The target is a bacterial DUF4258 domain-containing protein.

Target sequence: MKFEISTPLGFTVRTSEEYWQRLIVKHPDIEDLEKLIELALAAPDEVRRSSRDAEVLLFYRARREERWVVAVAQRLNGDGFLITAYQTDAIKEGETVWLK

Starting binder sequence: NKKEELLKHIVSLVKTSKSVEEIDKRLDKVIAKKRTPETEWKYDLIEYYVMQGDVENAKREARKLADLLLEN

All structures and effects on binding below are computed predictions, presumably sensible guesses, and none has been measured.

Problem: The parent, meaning the best design so far, is at first the starting binder. How does a mutant with Trp41Glu and Asp44Val, both in binder helix 3, compare with it?

Solution: Predicted affinity is about the same, though the mutant cannot be placed on the target with confidence. In the parent, Trp41 rests against the target's Ser50, Val56, Val72 and Ile83, while Asp44 forms a salt bridge with target Lys26 and hydrogen bonds with target Tyr19 and His27. These contacts do not explain why losing both side chains costs so little. The parent is kept.

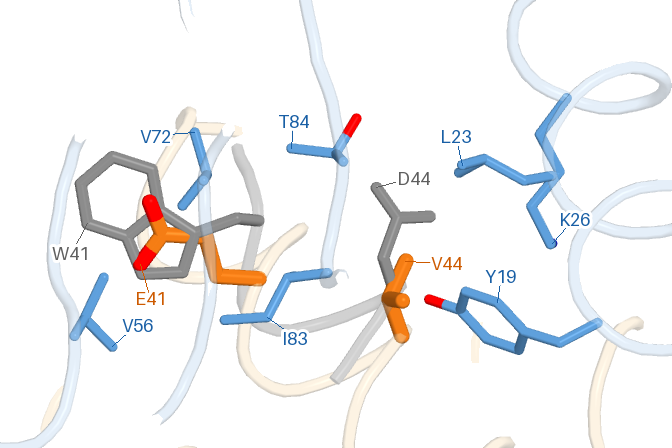
Trp41Glu and Asp44Val, with old side chains in gray, new ones in orange and target residues, including Lys26, Val56, Val72 and Ile83, in blue. Throughout, dashed lines are the polar contacts of just the one model drawn; only those that persist from model to model count as bonds in the text.

Problem: What do Pro37His and Trp41Tyr, also in helix 3, do together?

Solution: Predicted affinity increases. Pro37 has no stable partner, whereas His37 lies against target Tyr86. Tyr41 keeps an aromatic ring on target Val56 and Val72 and adds hydrogen bonds to target Ser50 and Glu93. Nearby, binder Glu38 gains a salt bridge to target Arg52. Either replacement could be responsible, and both are carried forward.

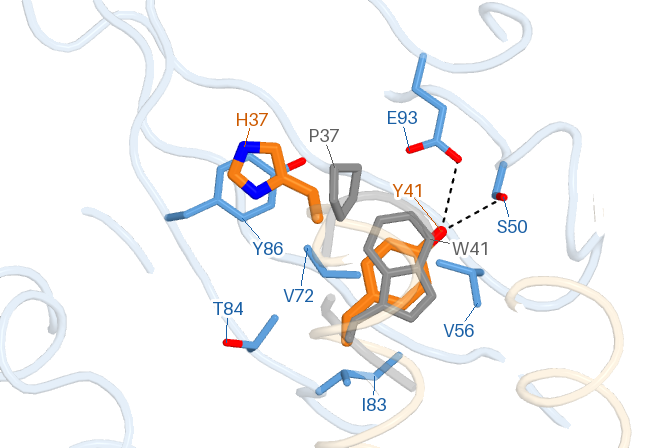
Pro37His and Trp41Tyr with target Ser50, Val56, Val72, Tyr86 and Glu93.

Problem: What follows from Val20Asp in helix 2 and Tyr43Asp in helix 3?

Solution: The pair is predicted to be damaging, and the mutant has no reliable bound position. The parent's Val20 touches target Arg22, and its Tyr43 touches target Lys26. Acids might seem natural partners for these basic residues, but arginine and lysine also have long hydrocarbon stems, which a short, charged aspartate may cover poorly. Neither replacement is kept.

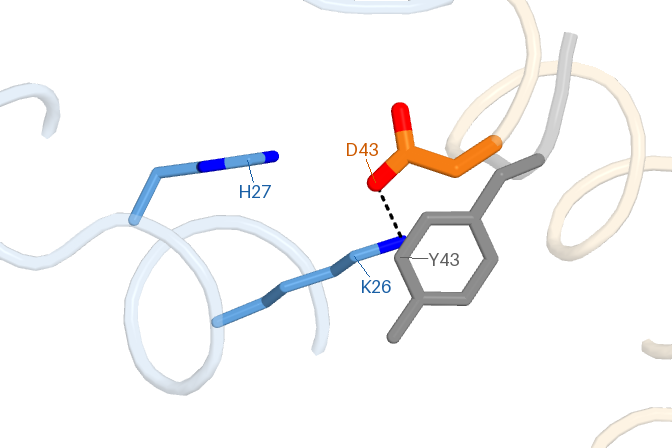
Tyr43Asp beside target Lys26 and His27.

Problem: How does the binder respond to Arg60His and Glu61Arg in helix 4?

Solution: These replacements are predicted to be tolerated. Glu61 hydrogen bonds to target Gln74 but sits near the like charges of target Asp53 and Glu55, and Arg61 forms salt bridges with both acids. However, His60 lacks the bridge that Arg60 makes to target Glu55, and binder Lys42 and Lys64 fit less closely against target Asp53. Gains and losses may cancel, and the parent stays.

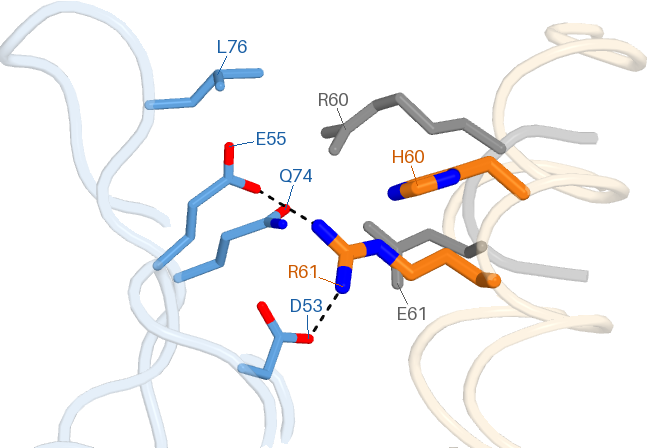
Arg60His and Glu61Arg with target Asp53, Glu55, Gln74 and Leu76.

Problem: What is the effect of Lys42Arg in helix 3 with Glu71Tyr in the binder's tail?

Solution: Predicted affinity decreases. Arg42 pairs with target Asp53 just as the lysine does, but Tyr71 gives up the glutamate's salt bridge to target Arg52 and finds no lasting contact. That lost charge pair is the likelier cause, although the two replacements are not tested apart. Both are dropped.

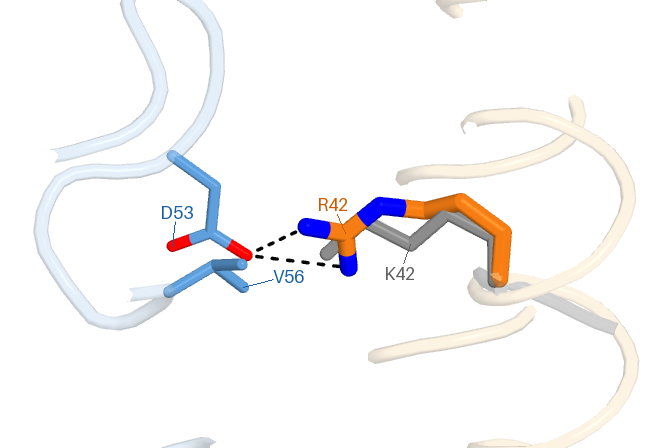
Lys42Arg near target Asp53 and Val56.

Problem: How does a mutant fare with Asp44Leu and Tyr48Phe in helix 3, Arg60Phe in helix 4 and Glu71Asp in the tail?

Solution: Predicted affinity decreases sharply, and no dependable complex emerges. Leucine cannot reproduce the polar bonds from Asp44 to target Lys26 and His27, nor can phenylalanine replace the salt bridge from Arg60 to target Glu55. The other changes remove a hydroxyl near target Tyr19 and Phe81 and shorten an acid paired with target Arg52. Lost charge pairing is a plausible cause, but no single replacement can be blamed. The parent is retained.

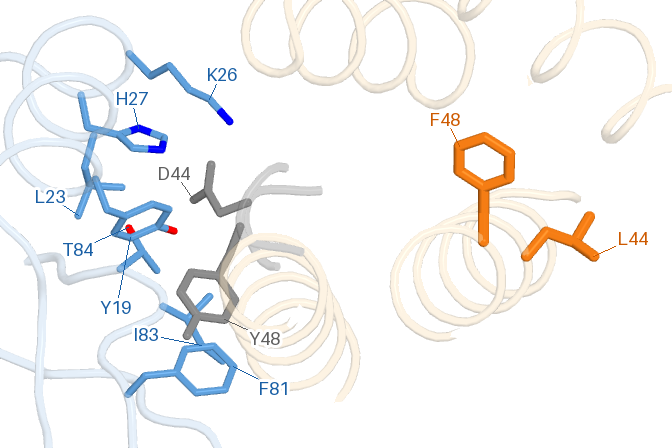
Asp44Leu and Tyr48Phe, overlaid on the parent's pose, with target Tyr19, Lys26, His27 and Phe81.

Problem: What does Glu38Tyr, early in helix 3, do alone?

Solution: It is predicted to be damaging and leaves the binder's placement uncertain. Glu38 forms a salt bridge with target Arg52 while lying close to the acidic target Glu93. Tyrosine removes attraction and repulsion alike, so the result suggests that the acid is useful on balance, or that a bulky ring fits poorly here. Glu38 stays.

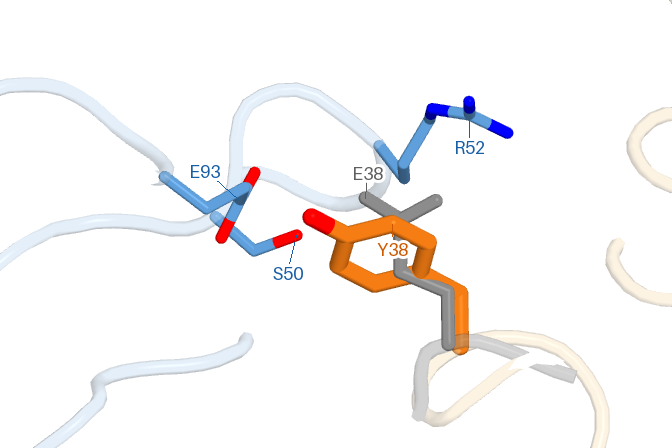
Glu38Tyr among target Ser50, Arg52 and Glu93.

Problem: Farther along helix 3, what comes of Tyr48His?

Solution: Predicted affinity is essentially unchanged. Histidine lies against target Tyr19 and Phe81 as tyrosine does, so a smaller, more polar ring appears sufficient for this aromatic patch. The mutant does not displace the parent.

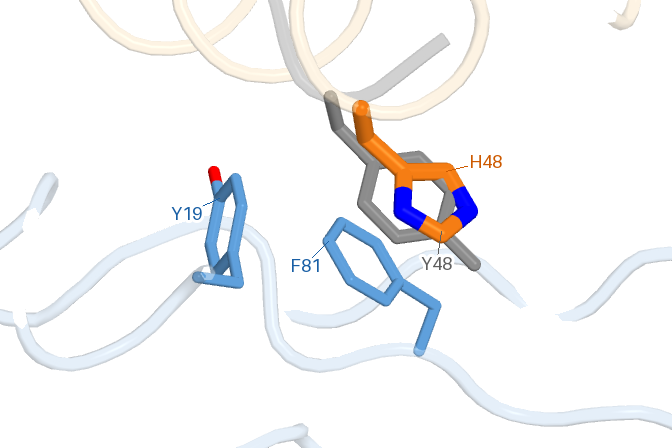
Tyr48His with target Tyr19 and Phe81.

Problem: What if Tyr48His is combined with Ser17Ala in a binder loop?

Solution: The combination is predicted to be tolerated too. Neither serine nor alanine at position 17 engages the target steadily, and His48 again meets target Tyr19 and Phe81. Binder Glu38 loses its salt bridge to target Arg52 at no evident cost, a warning against leaning too hard on one modelled contact. The parent stands.

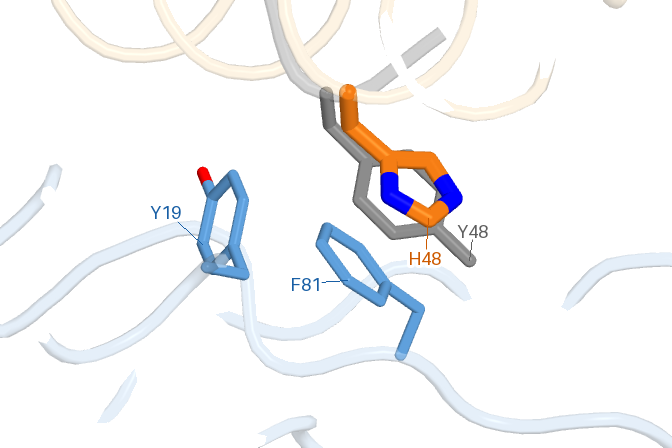
Tyr48His in the double mutant, beside target Tyr19 and Phe81.

Problem: What results from Lys42Gln and Asp44Ile in helix 3?

Solution: The pair is predicted to be severely damaging, with no trustworthy bound arrangement. Neutral glutamine cannot keep the salt bridge from Lys42 to target Asp53, and isoleucine cannot keep the bonds from Asp44 to target Lys26 and His27. Losing both charges at once may explain the result, though their shares are unknown and the earlier mutant containing Asp44Val shows no such drop. Neither replacement is kept.

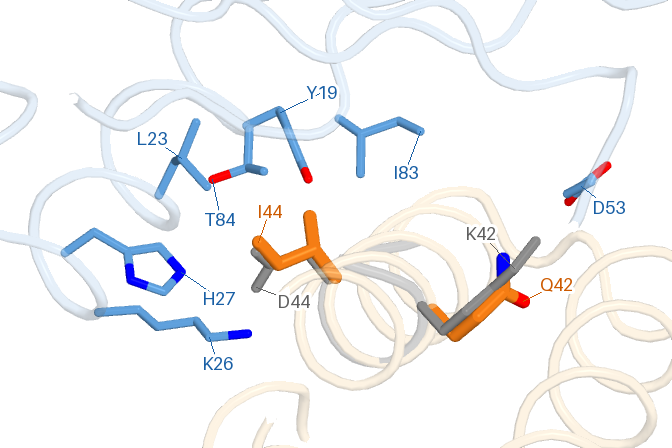
Lys42Gln and Asp44Ile, overlaid on the parent's pose, with target Lys26, His27 and Asp53.

Problem: What happens with the single replacement Glu47Val in helix 3?

Solution: Predicted affinity increases greatly. Glu47 forms a salt bridge with target Lys26, whereas Val47 nestles against target Arg22. The surrounding residues find new partners: binder Asp28 and Tyr43 now bond to target Lys26 and binder Asp44 to target Arg22, while binder Glu21 and Asp24 each lose a bridge. With so many acids nearby, a small nonpolar group against the arginine may be worth more than another negative charge. This mutant becomes the parent.

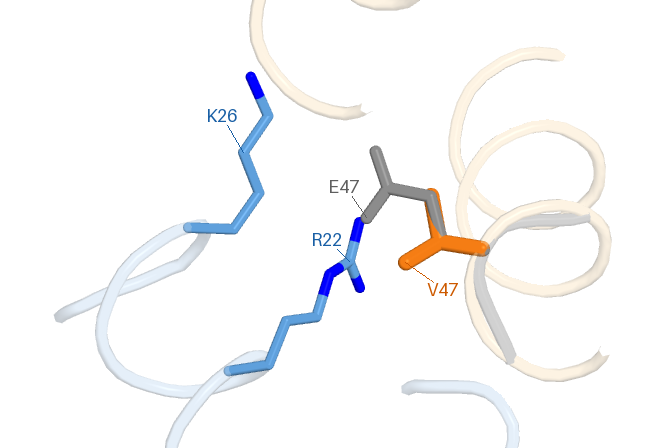
Glu47Val with target Arg22 and Lys26.

Problem: How do Glu38Asp in helix 3 and Leu68Glu in helix 4 affect the design?

Solution: Together they are predicted to be advantageous. The shorter Asp38 still pairs with target Arg52, and Glu68 adds a salt bridge to that arginine, which Leu68 only grazes. Binder Tyr41 also settles against target Ile83 and Thr84, while some polar contacts elsewhere disappear. The gain could come from the added charge or the adjusted packing. Both replacements are carried forward.

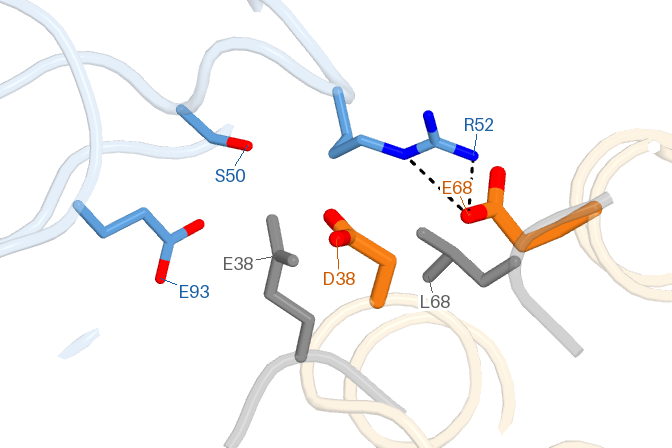
Glu38Asp and Leu68Glu with target Ser50, Arg52 and Glu93.

Problem: What about His37Met, Glu40Thr and Tyr48Phe in helix 3, together with Glu68Tyr in helix 4?

Solution: Predicted affinity decreases steeply, and where the mutant would sit is unclear. It replaces the His37 ring lying on target Tyr86, removes the Glu68 charge facing target Arg52 and strips the hydroxyl from the ring beside target Tyr19 and Phe81. Glu40 has no steady contact to lose. The effects cannot be separated, and the parent remains.

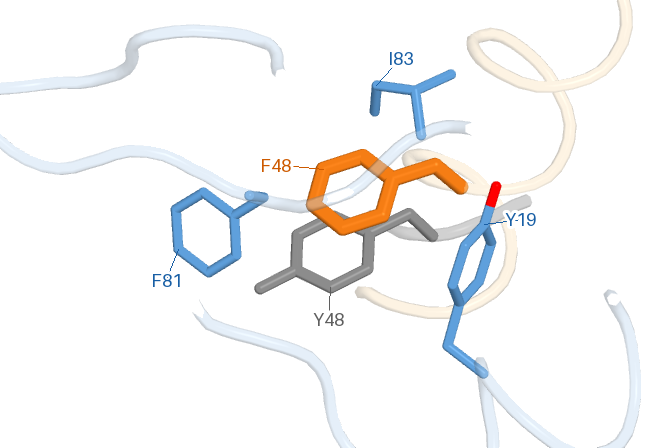
Tyr48Phe near target Tyr19, Phe81 and Ile83.

Problem: How does a mutant with Tyr41Trp, Tyr43Val and Tyr48His in helix 3 and Glu68Leu in helix 4 compare?

Solution: Its predicted affinity increases. Trp41 covers target Val56, Val72, Ile83 and Thr84 as tyrosine does, and also reaches target Leu58, Tyr86 and Lys92. His48 preserves the contact with target Tyr19 and Phe81. Val43 only brushes target Lys26, on which Tyr43 rests, and Leu68 surrenders the bridge to target Arg52, while binder Asp24 regains one to target Lys26. Fuller coverage of the hydrophobic patch by the larger ring is a plausible explanation, but no mutant isolates it. All four replacements enter the parent.

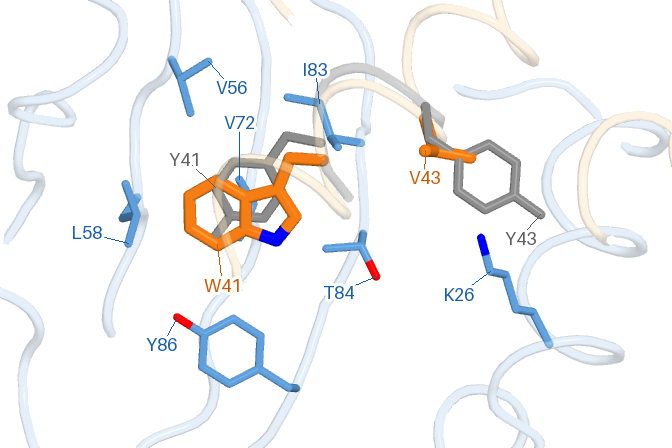
Tyr41Trp and Tyr43Val with target Lys26, Val56, Leu58, Val72, Ile83 and Tyr86.

Problem: What do His37Arg and Asp38Glu do at the start of helix 3?

Solution: Predicted affinity holds steady. Arg37 stays against target Tyr86 and adds a hydrogen bond to it, but binder Trp41 loses touch with that ring. Glu38 still meets target Arg52, yet lacks the aspartate's bridge to target Lys92 and approaches the like charge of target Glu93. The changes seem to offset each other and are not kept.

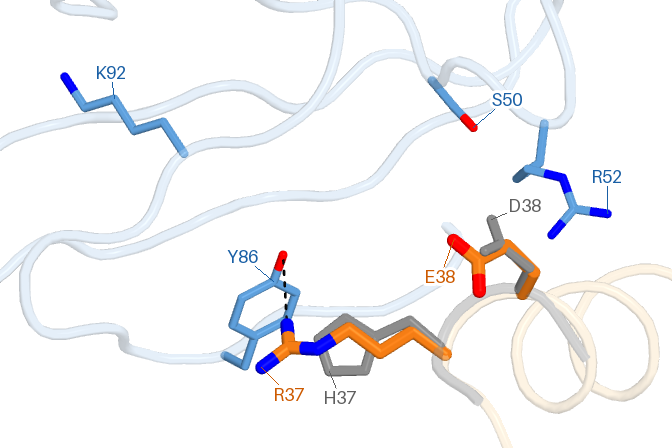
His37Arg and Asp38Glu with target Arg52, Tyr86 and Lys92.

Problem: What is the outcome of Val43Gln in helix 3 with Asn57Met in helix 4?

Solution: They are predicted to be tolerated. Gln43, like valine, merely skims target Arg22 and Lys26. Met57 makes fuller contact with target Leu76 than asparagine does, while target Lys26 trades binder Asp24 and Asp44 for Asp28. The added nonpolar contact brings no apparent net benefit, so the parent is unchanged.

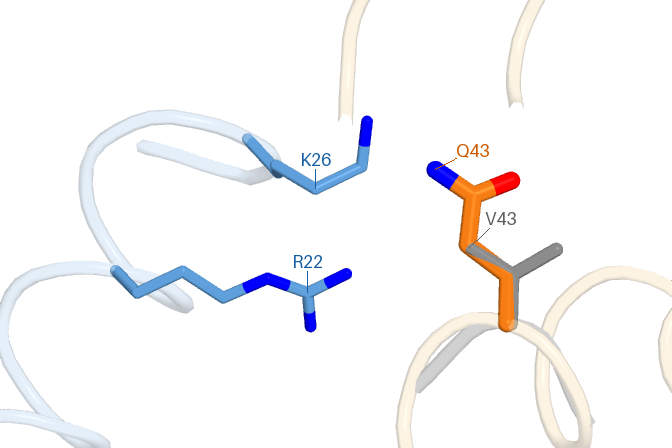
Val43Gln beside target Arg22 and Lys26.

Problem: How does the design respond to Asp24Ile in helix 2 with Asp38Ala, Asp44Ala and Met51Glu in helix 3?

Solution: This set is predicted to be highly damaging. Ile24 and Ala44 lose the aspartates' salt bridges to target Arg22 and Lys26, and Ala38 loses the one to target Lys92. Glu51 gains a bridge to target Arg22 but forfeits the methionine's packing against target Glu18, Tyr19 and Arg22. The new charge pair apparently cannot repay these losses, and the mutant is set aside.

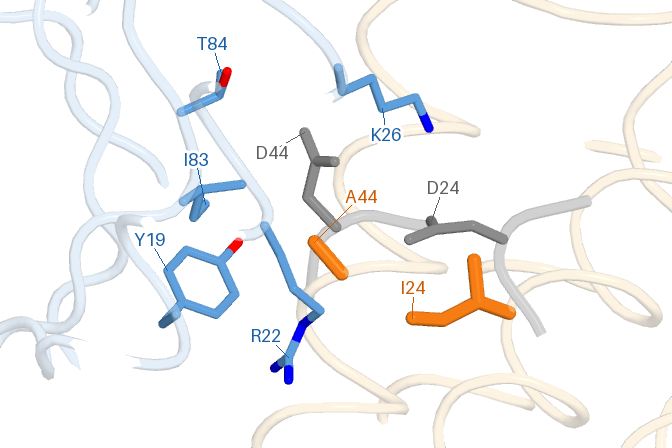
Asp24Ile and Asp44Ala with target Tyr19, Arg22, Lys26 and Ile83.

The best design overall carries Pro37His, Glu38Asp, Tyr43Val, Glu47Val and Tyr48His, with Trp41 and Leu68 as in the starting binder. Its predicted affinity is far higher than at the start, and its interface is modelled with confidence.

Final binder sequence: NKKEELLKHIVSLVKTSKSVEEIDKRLDKVIAKKRTHDTEWKVDLIVHYVMQGDVENAKREARKLADLLLEN

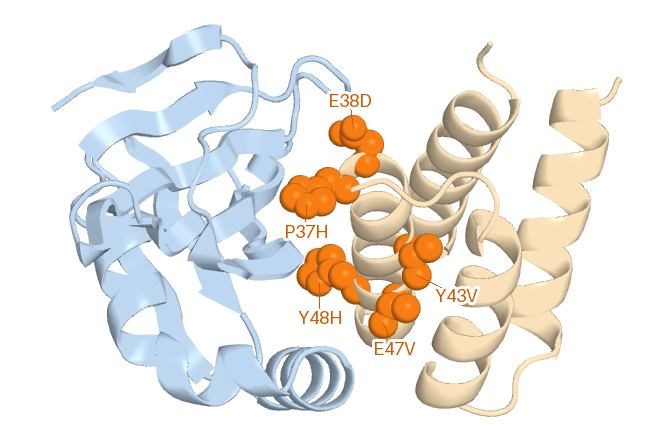
The final complex, with the target in pale blue, the binder in pale orange and side chains that differ from the start as orange spheres.

The predictions favor a binder whose helix 3 combines nonpolar packing with matched charges. Position 41 suits a large aromatic residue over target Val56, Leu58, Val72 and Ile83. Position 47 favors valine over glutamate beside target Arg22, the clearest gain from a single replacement. Histidine or arginine at 37 can cover target Tyr86, and histidine or tyrosine at 48 can meet target Tyr19 and Phe81, with binder Leu45 and Met51 extending the packed surface.

Around this core, the favored designs place acids at 24 and 44 toward target Arg22 and Lys26, acids at 38 and 71 toward target Arg52 and Lys92, and basic residues such as Lys42 and Lys64 toward target Asp53 and Glu55. The predictions argue against tyrosine at 38 and, on the less certain evidence of combined replacements, against most nonpolar residues tried at 44, aspartates at 20 and 43, and loss of the acid at 71.